Substitutions in a nanobody against UPF0235 protein MGEO_18590

The target was UPF0235 protein MGEO_18590 from Rhodobacterales: MSKNSLASFAQSGATLAVRVTPNARANKVEIEDETIKISVTAPPADGKANAAVIKLLSKALGVAKTRLNLVQGHKGRDKVFRLD

The starting nanobody, numbered sequentially like the target, was: EVQLVESGGGLVQAGDSLRLSCTASGRTGVIFSTAWFRQAPGKEREFVSVIRSLSRSIDYADSVRGRFSISADSAKNTVYLQMNSLKPEDTAVYYCAVATYSTFGSTRDESVYDHWGQGTQVTVSS

The two are predicted to dock like this:
Amino acid sequence: MSKNSLASFAQSGATLAVRVTPNARANKVEIEDETIKISVTAPPADGKANAAVIKLLSKALGVAKTRLNLVQGHKGRDKVFRLD
Amino acid sequence: EVQLVESGGGLVQAGDSLRLSCTASGRTGVIFSTAWFRQAPGKEREFVSVIRSLSRSIDYADSVRGRFSISADSAKNTVYLQMNSLKPEDTAVYYCAVATYSTFGSTRDESVYDHWGQGTQVTVSS
Repeated sequence: MSKNSLASFAQSGATLAVRVTPNARANKVEIEDETIKISVTAPPADGKANAAVIKLLSKALGVAKTRLNLVQGHKGRDKVFRLD
Repeated sequence: EVQLVESGGGLVQAGDSLRLSCTASGRTGVIFSTAWFRQAPGKEREFVSVIRSLSRSIDYADSVRGRFSISADSAKNTVYLQMNSLKPEDTAVYYCAVATYSTFGSTRDESVYDHWGQGTQVTVSS
């Protein structure tokens, strides 16, 4: 997924459902149906996968990483982010 | 808050066409999907069609594929359902619905939609 590929969805207050695959062979962002799927090479432990996901998602949205907040799914693969 | 208003329903004869409109107003934010559902008397509400923003795709229930087409006019915040070759079994209240969240569920499932219109009656006589 290229930089800014999701920029039209980058509105303050937007809520983004993300399915995460940790320990993947490569980092990537895909769309399947209406789900954002993010693969990260990072392990799931202690926020490492979450940090990698924020990096990829912020790039796709074209926003600073600090605007993304994980609001649901801290320990699960199905995560909800809010864009400030 | 988003408000949805359907219009364009009515009484028509089999073989006729109708165009339904679903206009979104209020503070909408991002709309991820807009769908049409319908409910015939005594039956469960069923999926008709959806237009999806993330995947940029459209889907139809098998019963309407080839006869109905969904489209959007983003300048008017309106989604249309063009219904051709109408049959008596198309008689139902038609509802539009939007998802203001991207979702883990299927866009064919009514449970993923968080805002619904009031419905518009379509009656197709033989």

All structures and outcomes here were computed rather than measured, with each effect reflecting how a model rated the predicted interface.

The first step, G105R in CDR3, gave a better predicted binder. Gly105 had only grazed the target's Asp33, and the arginine found no stable partner, so its own contacts did not explain the gain. Nearby, binder Ser102 gained hydrogen bonds to the backbone of target Thr15, and binder Ser55 settled against Asp33, while binder Thr107 lost its hydrogen bond to that residue. Replacing a flexible glycine may have helped shape the loop. This design became the running best.

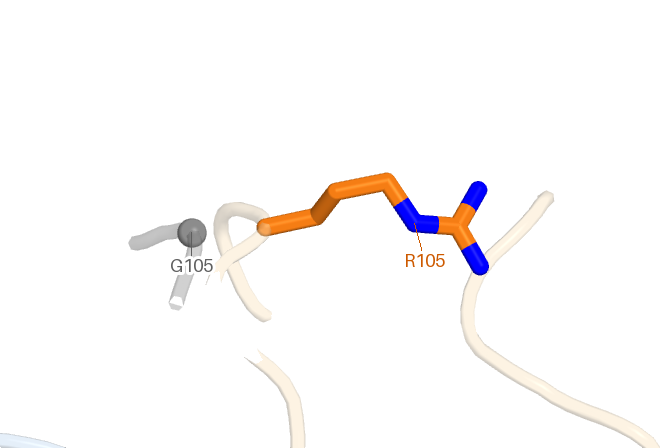
G105R, with the old residue in gray and the new in orange; target residues, blue in the close-ups, were too distant to draw here. Only one of the repeated predictions is pictured each time, with dashes for its possible hydrogen bonds; the text goes by what most predictions agree on, which may be fewer bonds.

T107G, also in CDR3, caused a large predicted loss. Thr107 had rested against target Glu34, which glycine hardly reached. In the binder's CDR2, Leu54 and Ser55 lost their hydrogen bonds to Glu34, and new contacts, including a salt bridge from Arg52 to that glutamate, did not compensate. The threonine may have helped hold Glu34 in position.

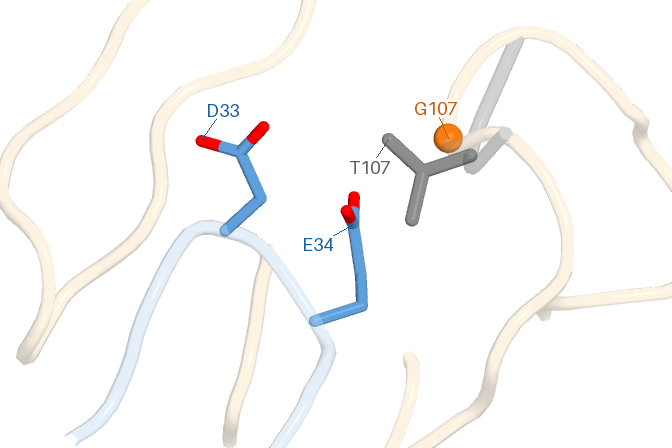
T107G beside target Asp33 and Glu34.

Pairing S53A in CDR2 with F104D in CDR3 lowered predicted affinity. Ala53 kept the serine's contact with target Phe9. Phe104, however, had lain across the target's strand residues Ala17, Val18, Arg19, Thr35 and Asp78, whereas aspartate merely brushed Thr35, and neighboring hydrogen bonds were lost too. Trading a broad ring for a short, charged side chain was the likelier cause, though the substitutions were not tested separately.

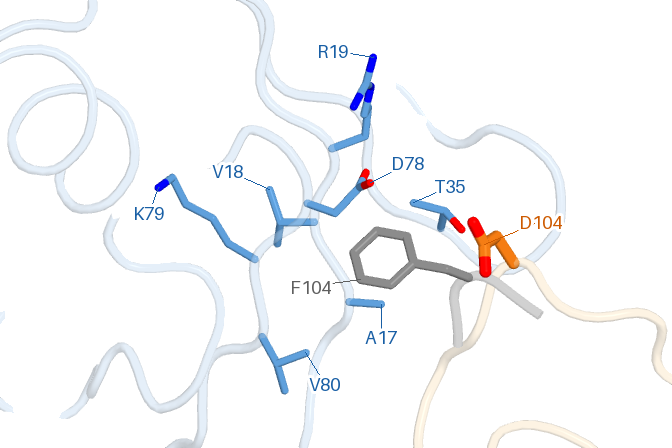
F104D among target residues including Ala17, Val18, Arg19, Thr35 and Asp78.

The CDR2 pair R52P and L54F was strongly disfavored by the calculation. Arg52 had formed a salt bridge with target Asp33, while Leu54 had nestled against target Phe9, Ile31 and Glu34. The variant could not be placed reliably, leaving its contacts unknown. Proline cannot supply the charge and phenylalanine needs more room than leucine, so either could have contributed.

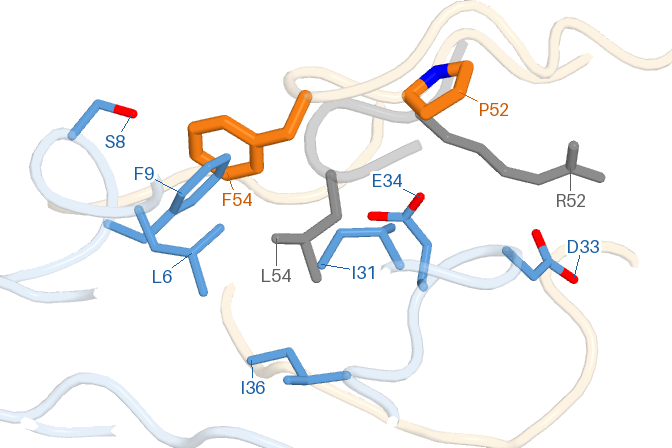
R52P and L54F laid onto the earlier design's pose, near target Phe9, Ile31, Asp33 and Glu34.

S53F with L54H made a much poorer predicted binder. Both original residues had touched Phe9 on a target helix, and no dependable arrangement emerged for their replacements. Adjacent rings may have crowded this spot, and histidine is more polar than the leucine it replaced.

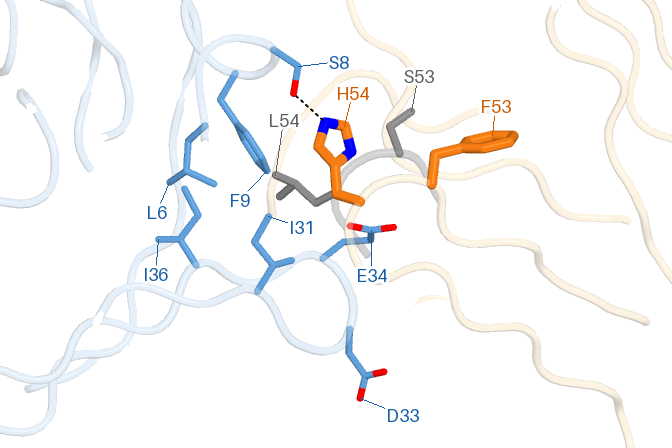
S53F and L54H with target Phe9, Ile31, Glu34 and their neighbors.

With G29N in CDR1, predicted affinity was essentially unchanged. Glycine and asparagine alike made only glancing contact with target Gln11, suggesting a position at the rim of the interface. The substitution was not kept.

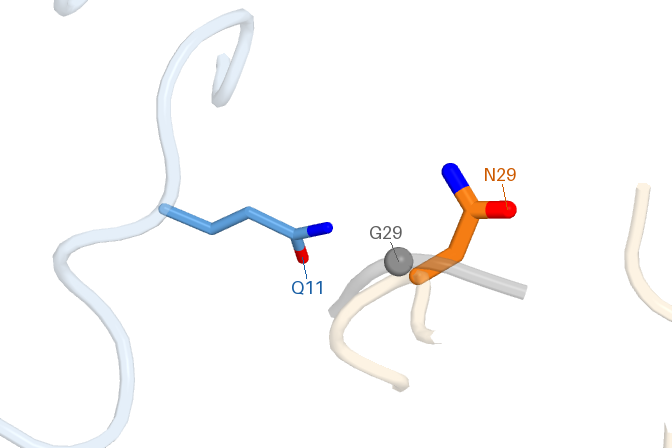
G29N next to target Gln11.

Next came L54Y alone, and predicted affinity decreased sharply. The model no longer settled on a binding geometry. Leucine's place against target Phe9 and Ile31 may have been too tight for a long aromatic side chain with a polar tip, and this time no second substitution could share the blame.

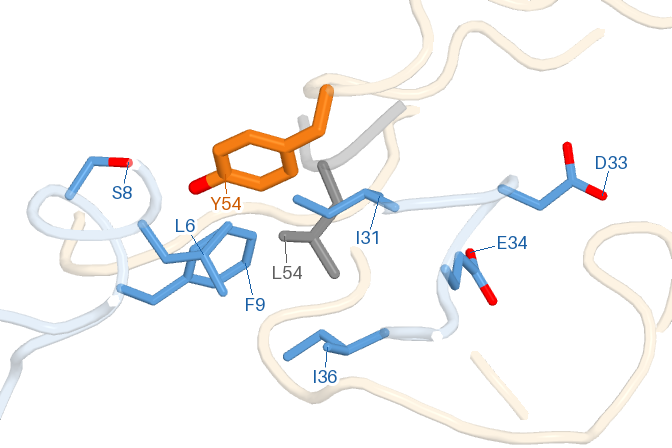
L54Y near target Leu6, Phe9, Ile31 and Ile36.

S55N in CDR2 and T103N in CDR3 together brought a large predicted loss. Ser55 had hydrogen-bonded to target Asp33 and Glu34, but Asn55 leaned on target Ile31 instead. The backbone of Thr103 had bonded to target Glu34 and Thr35, which Asn103 only skimmed. Binder Leu54 and Ser102 also lost backbone hydrogen bonds. Asparagine is polar too, but its different shape may have kept one or both loops from approaching closely.

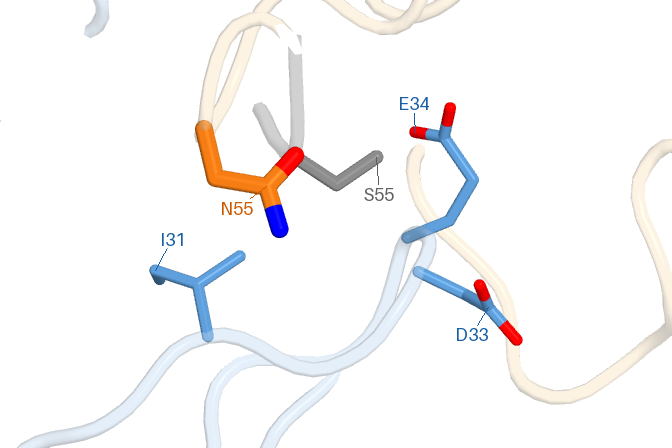
S55N beside target Ile31, Asp33 and Glu34.

Predicted affinity was far lower for L54D combined with S102G in CDR3. Leu54 had supplied a nonpolar contact, and Ser102 had bonded to the target backbone at Thr15 and Ala17. The new complex was too uncertain to interpret. Putting a charge against hydrophobic residues is generally costly, and glycine removed the serine's hydroxyl, so both were plausible causes.

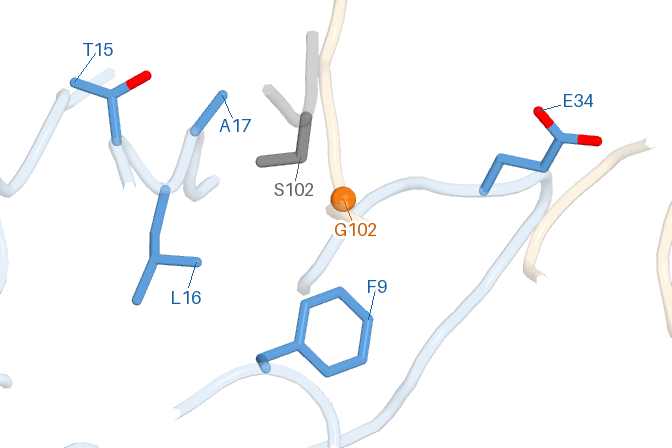
S102G alongside target Thr15, Leu16 and Ala17.

The calculation strongly disfavored L54K with F104W and offered no trustworthy placement for the variant. Lysine brought a charge to the position facing target Phe9 and Ile31, while tryptophan enlarged the ring that had covered the target's strands. Their effects could not be separated.

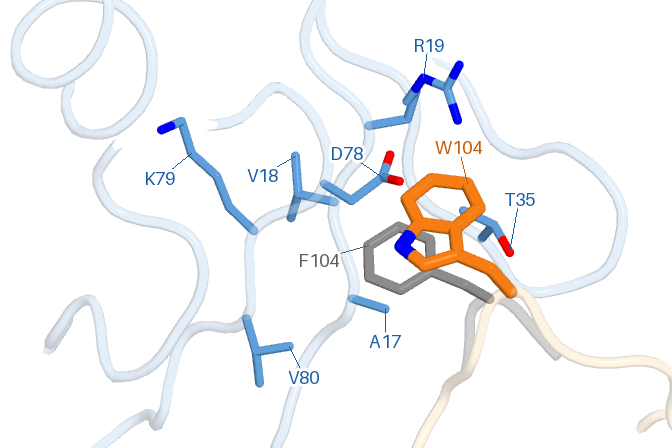
F104W with target Ala17, Val18, Arg19, Thr35 and Asp78.

The single substitution S102T gave a poorer predicted binder. Threonine kept the backbone pairing with target Thr15 and the bond to Ala17, but lost the side-chain hydrogen bond to the Thr15 backbone. Next door, binder Thr103 lost its backbone pairing with target Glu34. The added methyl group probably disturbed a close fit along the strand.

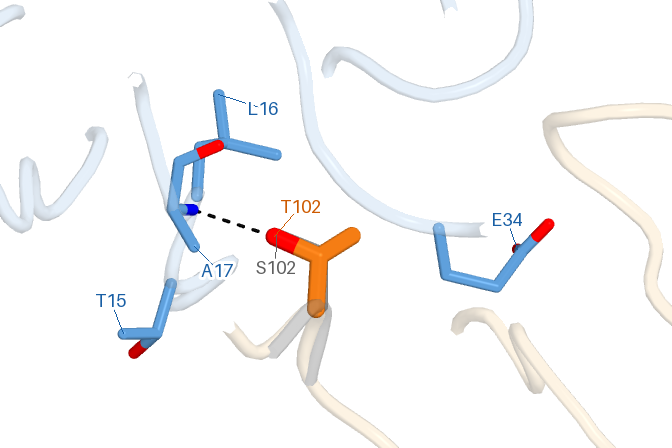
S102T near target Thr15, Leu16, Ala17 and Glu34.

L54T lowered predicted affinity greatly, and the binder's position on the target became uncertain. Threonine is shorter and more polar than leucine and branches closer to the backbone, so it may have been unable to fill the space by target Phe9 and Ile31.

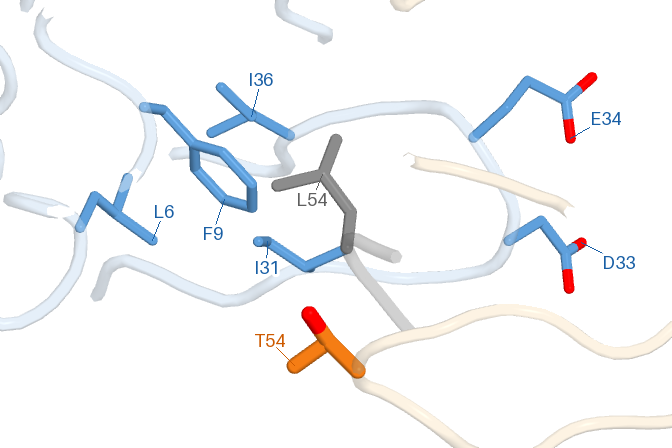
L54T with target Phe9, Ile31, Glu34 and Ile36.

Combining G29S with F104L produced a predicted loss. Ser29 stayed at the fringe of target Gln11, as glycine had. Leu104 retained most of the phenylalanine's contacts but no longer reached target Arg19, and binder Ser55 and Ser102 lost hydrogen bonds to the target backbone. This suggested, without isolating it, that position 104 needed the ring's breadth as well as its hydrophobicity.

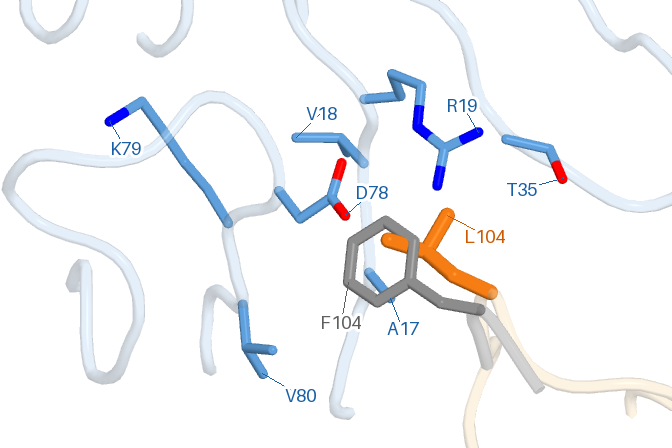
F104L among target Ala17, Val18, Arg19, Thr35 and Asp78.

F32I in CDR1 together with S53I yielded a far poorer predicted binder. Phe32 had contacted target Phe9 and Leu16, whereas Ile32 contacted Phe9 and Glu34. Ile53 gave up Phe9 and made a backbone hydrogen bond to Glu34. Elsewhere, hydrogen bonds were both gained and lost. Poorer coverage of the hydrophobic surface at Phe9 and Leu16 was one possible explanation.

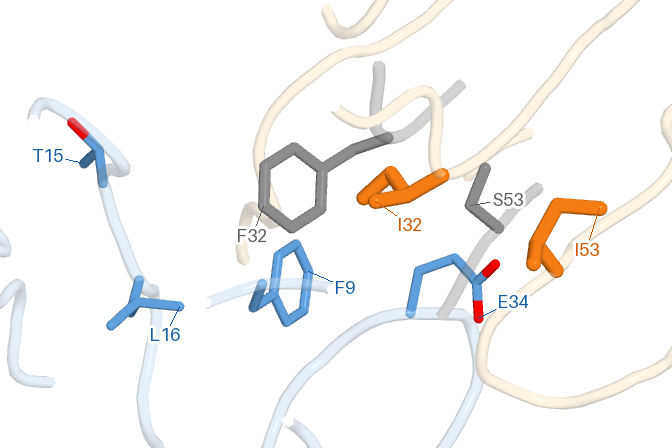
F32I and S53I beside target Phe9, Thr15, Leu16 and Glu34.

L54Y returned in company with F104Y, and predicted affinity decreased steeply. No reliable complex showed what became of the leucine's and phenylalanine's contacts. Since L54Y alone had already caused a large predicted loss, this step said little about tyrosine at 104. The running best still carried only G105R.

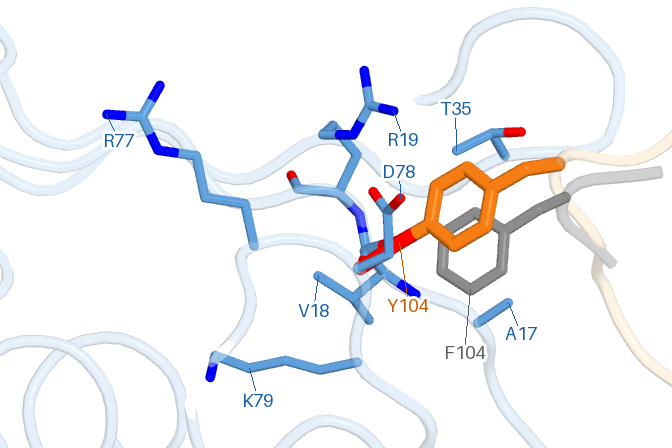
F104Y near target Ala17, Arg19, Thr35, Arg77 and Asp78.

I58T in CDR2 with A99M in CDR3 brought a predicted gain. Position 58 had no lasting contact with the target before or after. Ala99 had none either, but the longer methionine reached target Glu34 and lay against it. That added contact was a plausible source of the gain, although an indirect effect of Thr58 could not be excluded. Both substitutions joined G105R in the running best.

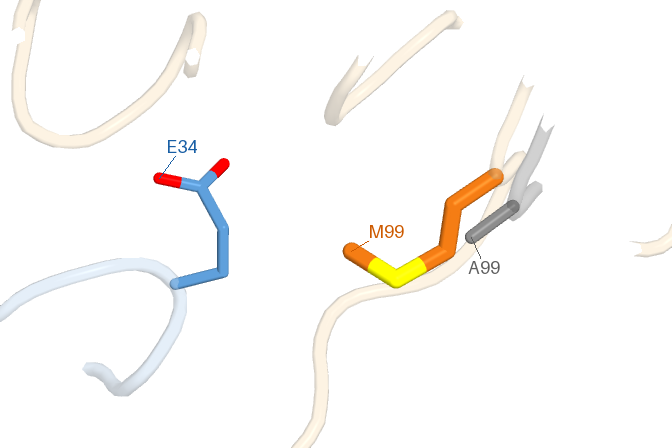
A99M next to target Glu34.

T107G was tried again on this new background, and predicted affinity was lower. As before, glycine left target Glu34 almost untouched, binder Leu54 and Ser55 lost hydrogen bonds to it, and binder Arg52 gained a salt bridge with it. The repeated pattern supported the idea that Thr107 helped position the glutamate.

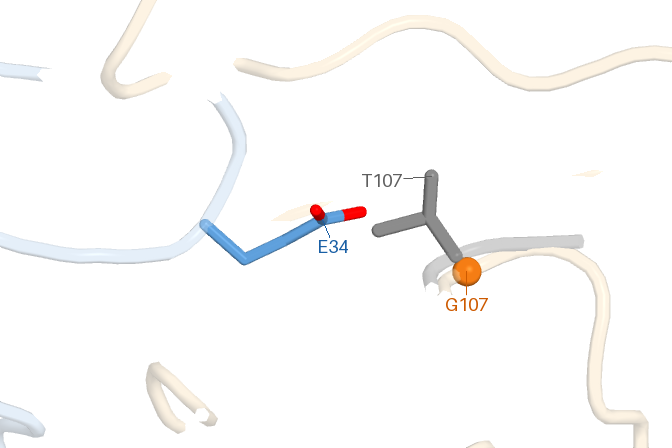
T107G with target Glu34.

The CDR2 pair S53R and S55A was favored by the calculation. Arg53 kept the contact with target Phe9 and added a backbone hydrogen bond to Glu34. Ala55 gave up the serine's contacts with target Asp33 and its side-chain bond to Glu34, keeping only the backbone bond to Glu34. Around them, binder Ser33 bonded to Glu34, the backbone of binder Thr107 bonded to Asp33, and binder Leu54 reached target Ile36. A better overall seating may have outweighed the lost hydroxyl, though neither substitution could be credited alone. Both entered the running best.

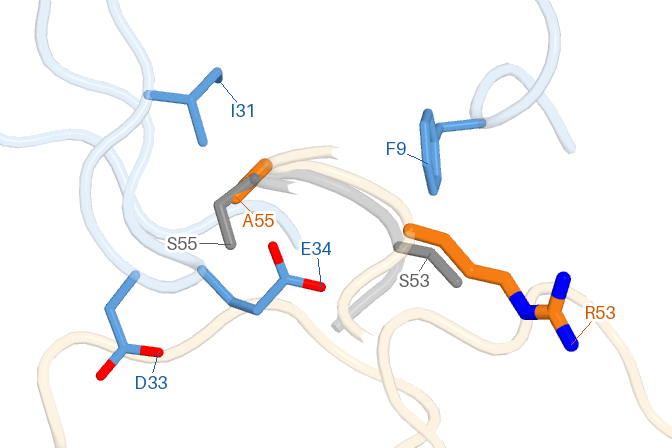
S53R and S55A beside target Phe9, Ile31, Asp33 and Glu34.

L54I led to a large predicted loss. Isoleucine still touched target Phe9, Ile31 and Glu34, but not Ile36. In CDR3, Ser102 and Thr103 lost their backbone pairing with target Thr15 and Glu34, and a new bond from binder Arg56 to the backbone of target Ser5 did not make up for it. Because these isomers have similar size and hydrophobicity, the site appeared to be sensitive to where the side chain branched. Leucine stayed.

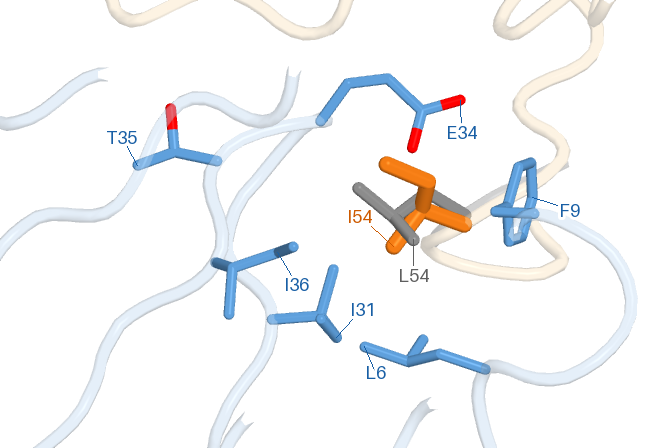
L54I among target Phe9, Ile31, Glu34 and Ile36.

The best design overall carried S53R, S55A, I58T, A99M and G105R. It was a far better predicted binder than the start, with a confidently modelled interface.

Its sequence was: EVQLVESGGGLVQAGDSLRLSCTASGRTGVIFSTAWFRQAPGKEREFVSVIRRLARSTDYADSVRGRFSISADSAKNTVYLQMNSLKPEDTAVYYCAVMTYSTFRSTRDESVYDHWGQGTQVTVSS

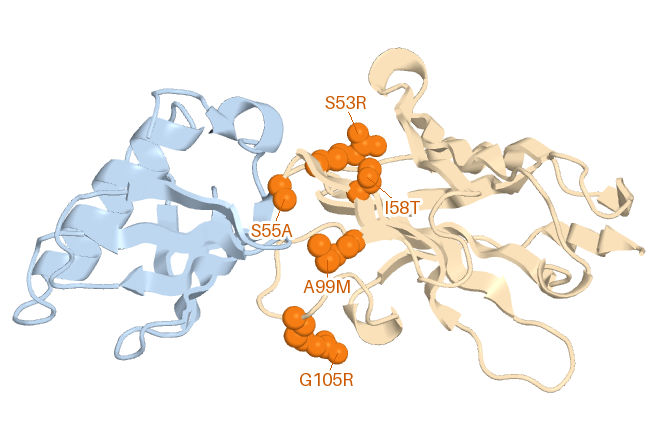
The whole final complex, with the target pale blue, the binder pale orange and the side chains that differ from the start as orange spheres.

The predictions favored a binder that surrounded the target's Asp33 and Glu34 loop and covered the surfaces beside it. On the binder, that meant leucine at 54 against target Phe9, Ile31 and Ile36, phenylalanine at 32 against target Phe9 and Leu16, and phenylalanine at 104 across the target's strands. A small hydroxyl side chain, serine, suited binder position 102 along the target backbone. Around the acidic loop, the binder's Arg52 supplied a salt bridge, Met99 and Thr107 provided packing, and Ser33 and the backbones of positions 53 to 55 and 103 made hydrogen bonds. Arg53 and Ala55 were favored as a pair, and arginine was preferred to glycine at 105 despite having no stable target contact.

Above all, the predictions argued against replacing binder Leu54, since every variant that did so fared far worse, even with isoleucine. They also disfavored glycine at 107 and threonine at 102. With less certainty, because the substitutions came in pairs, they disfavored smaller side chains at 32 and 104, proline at 52, and asparagine at 55 and 103.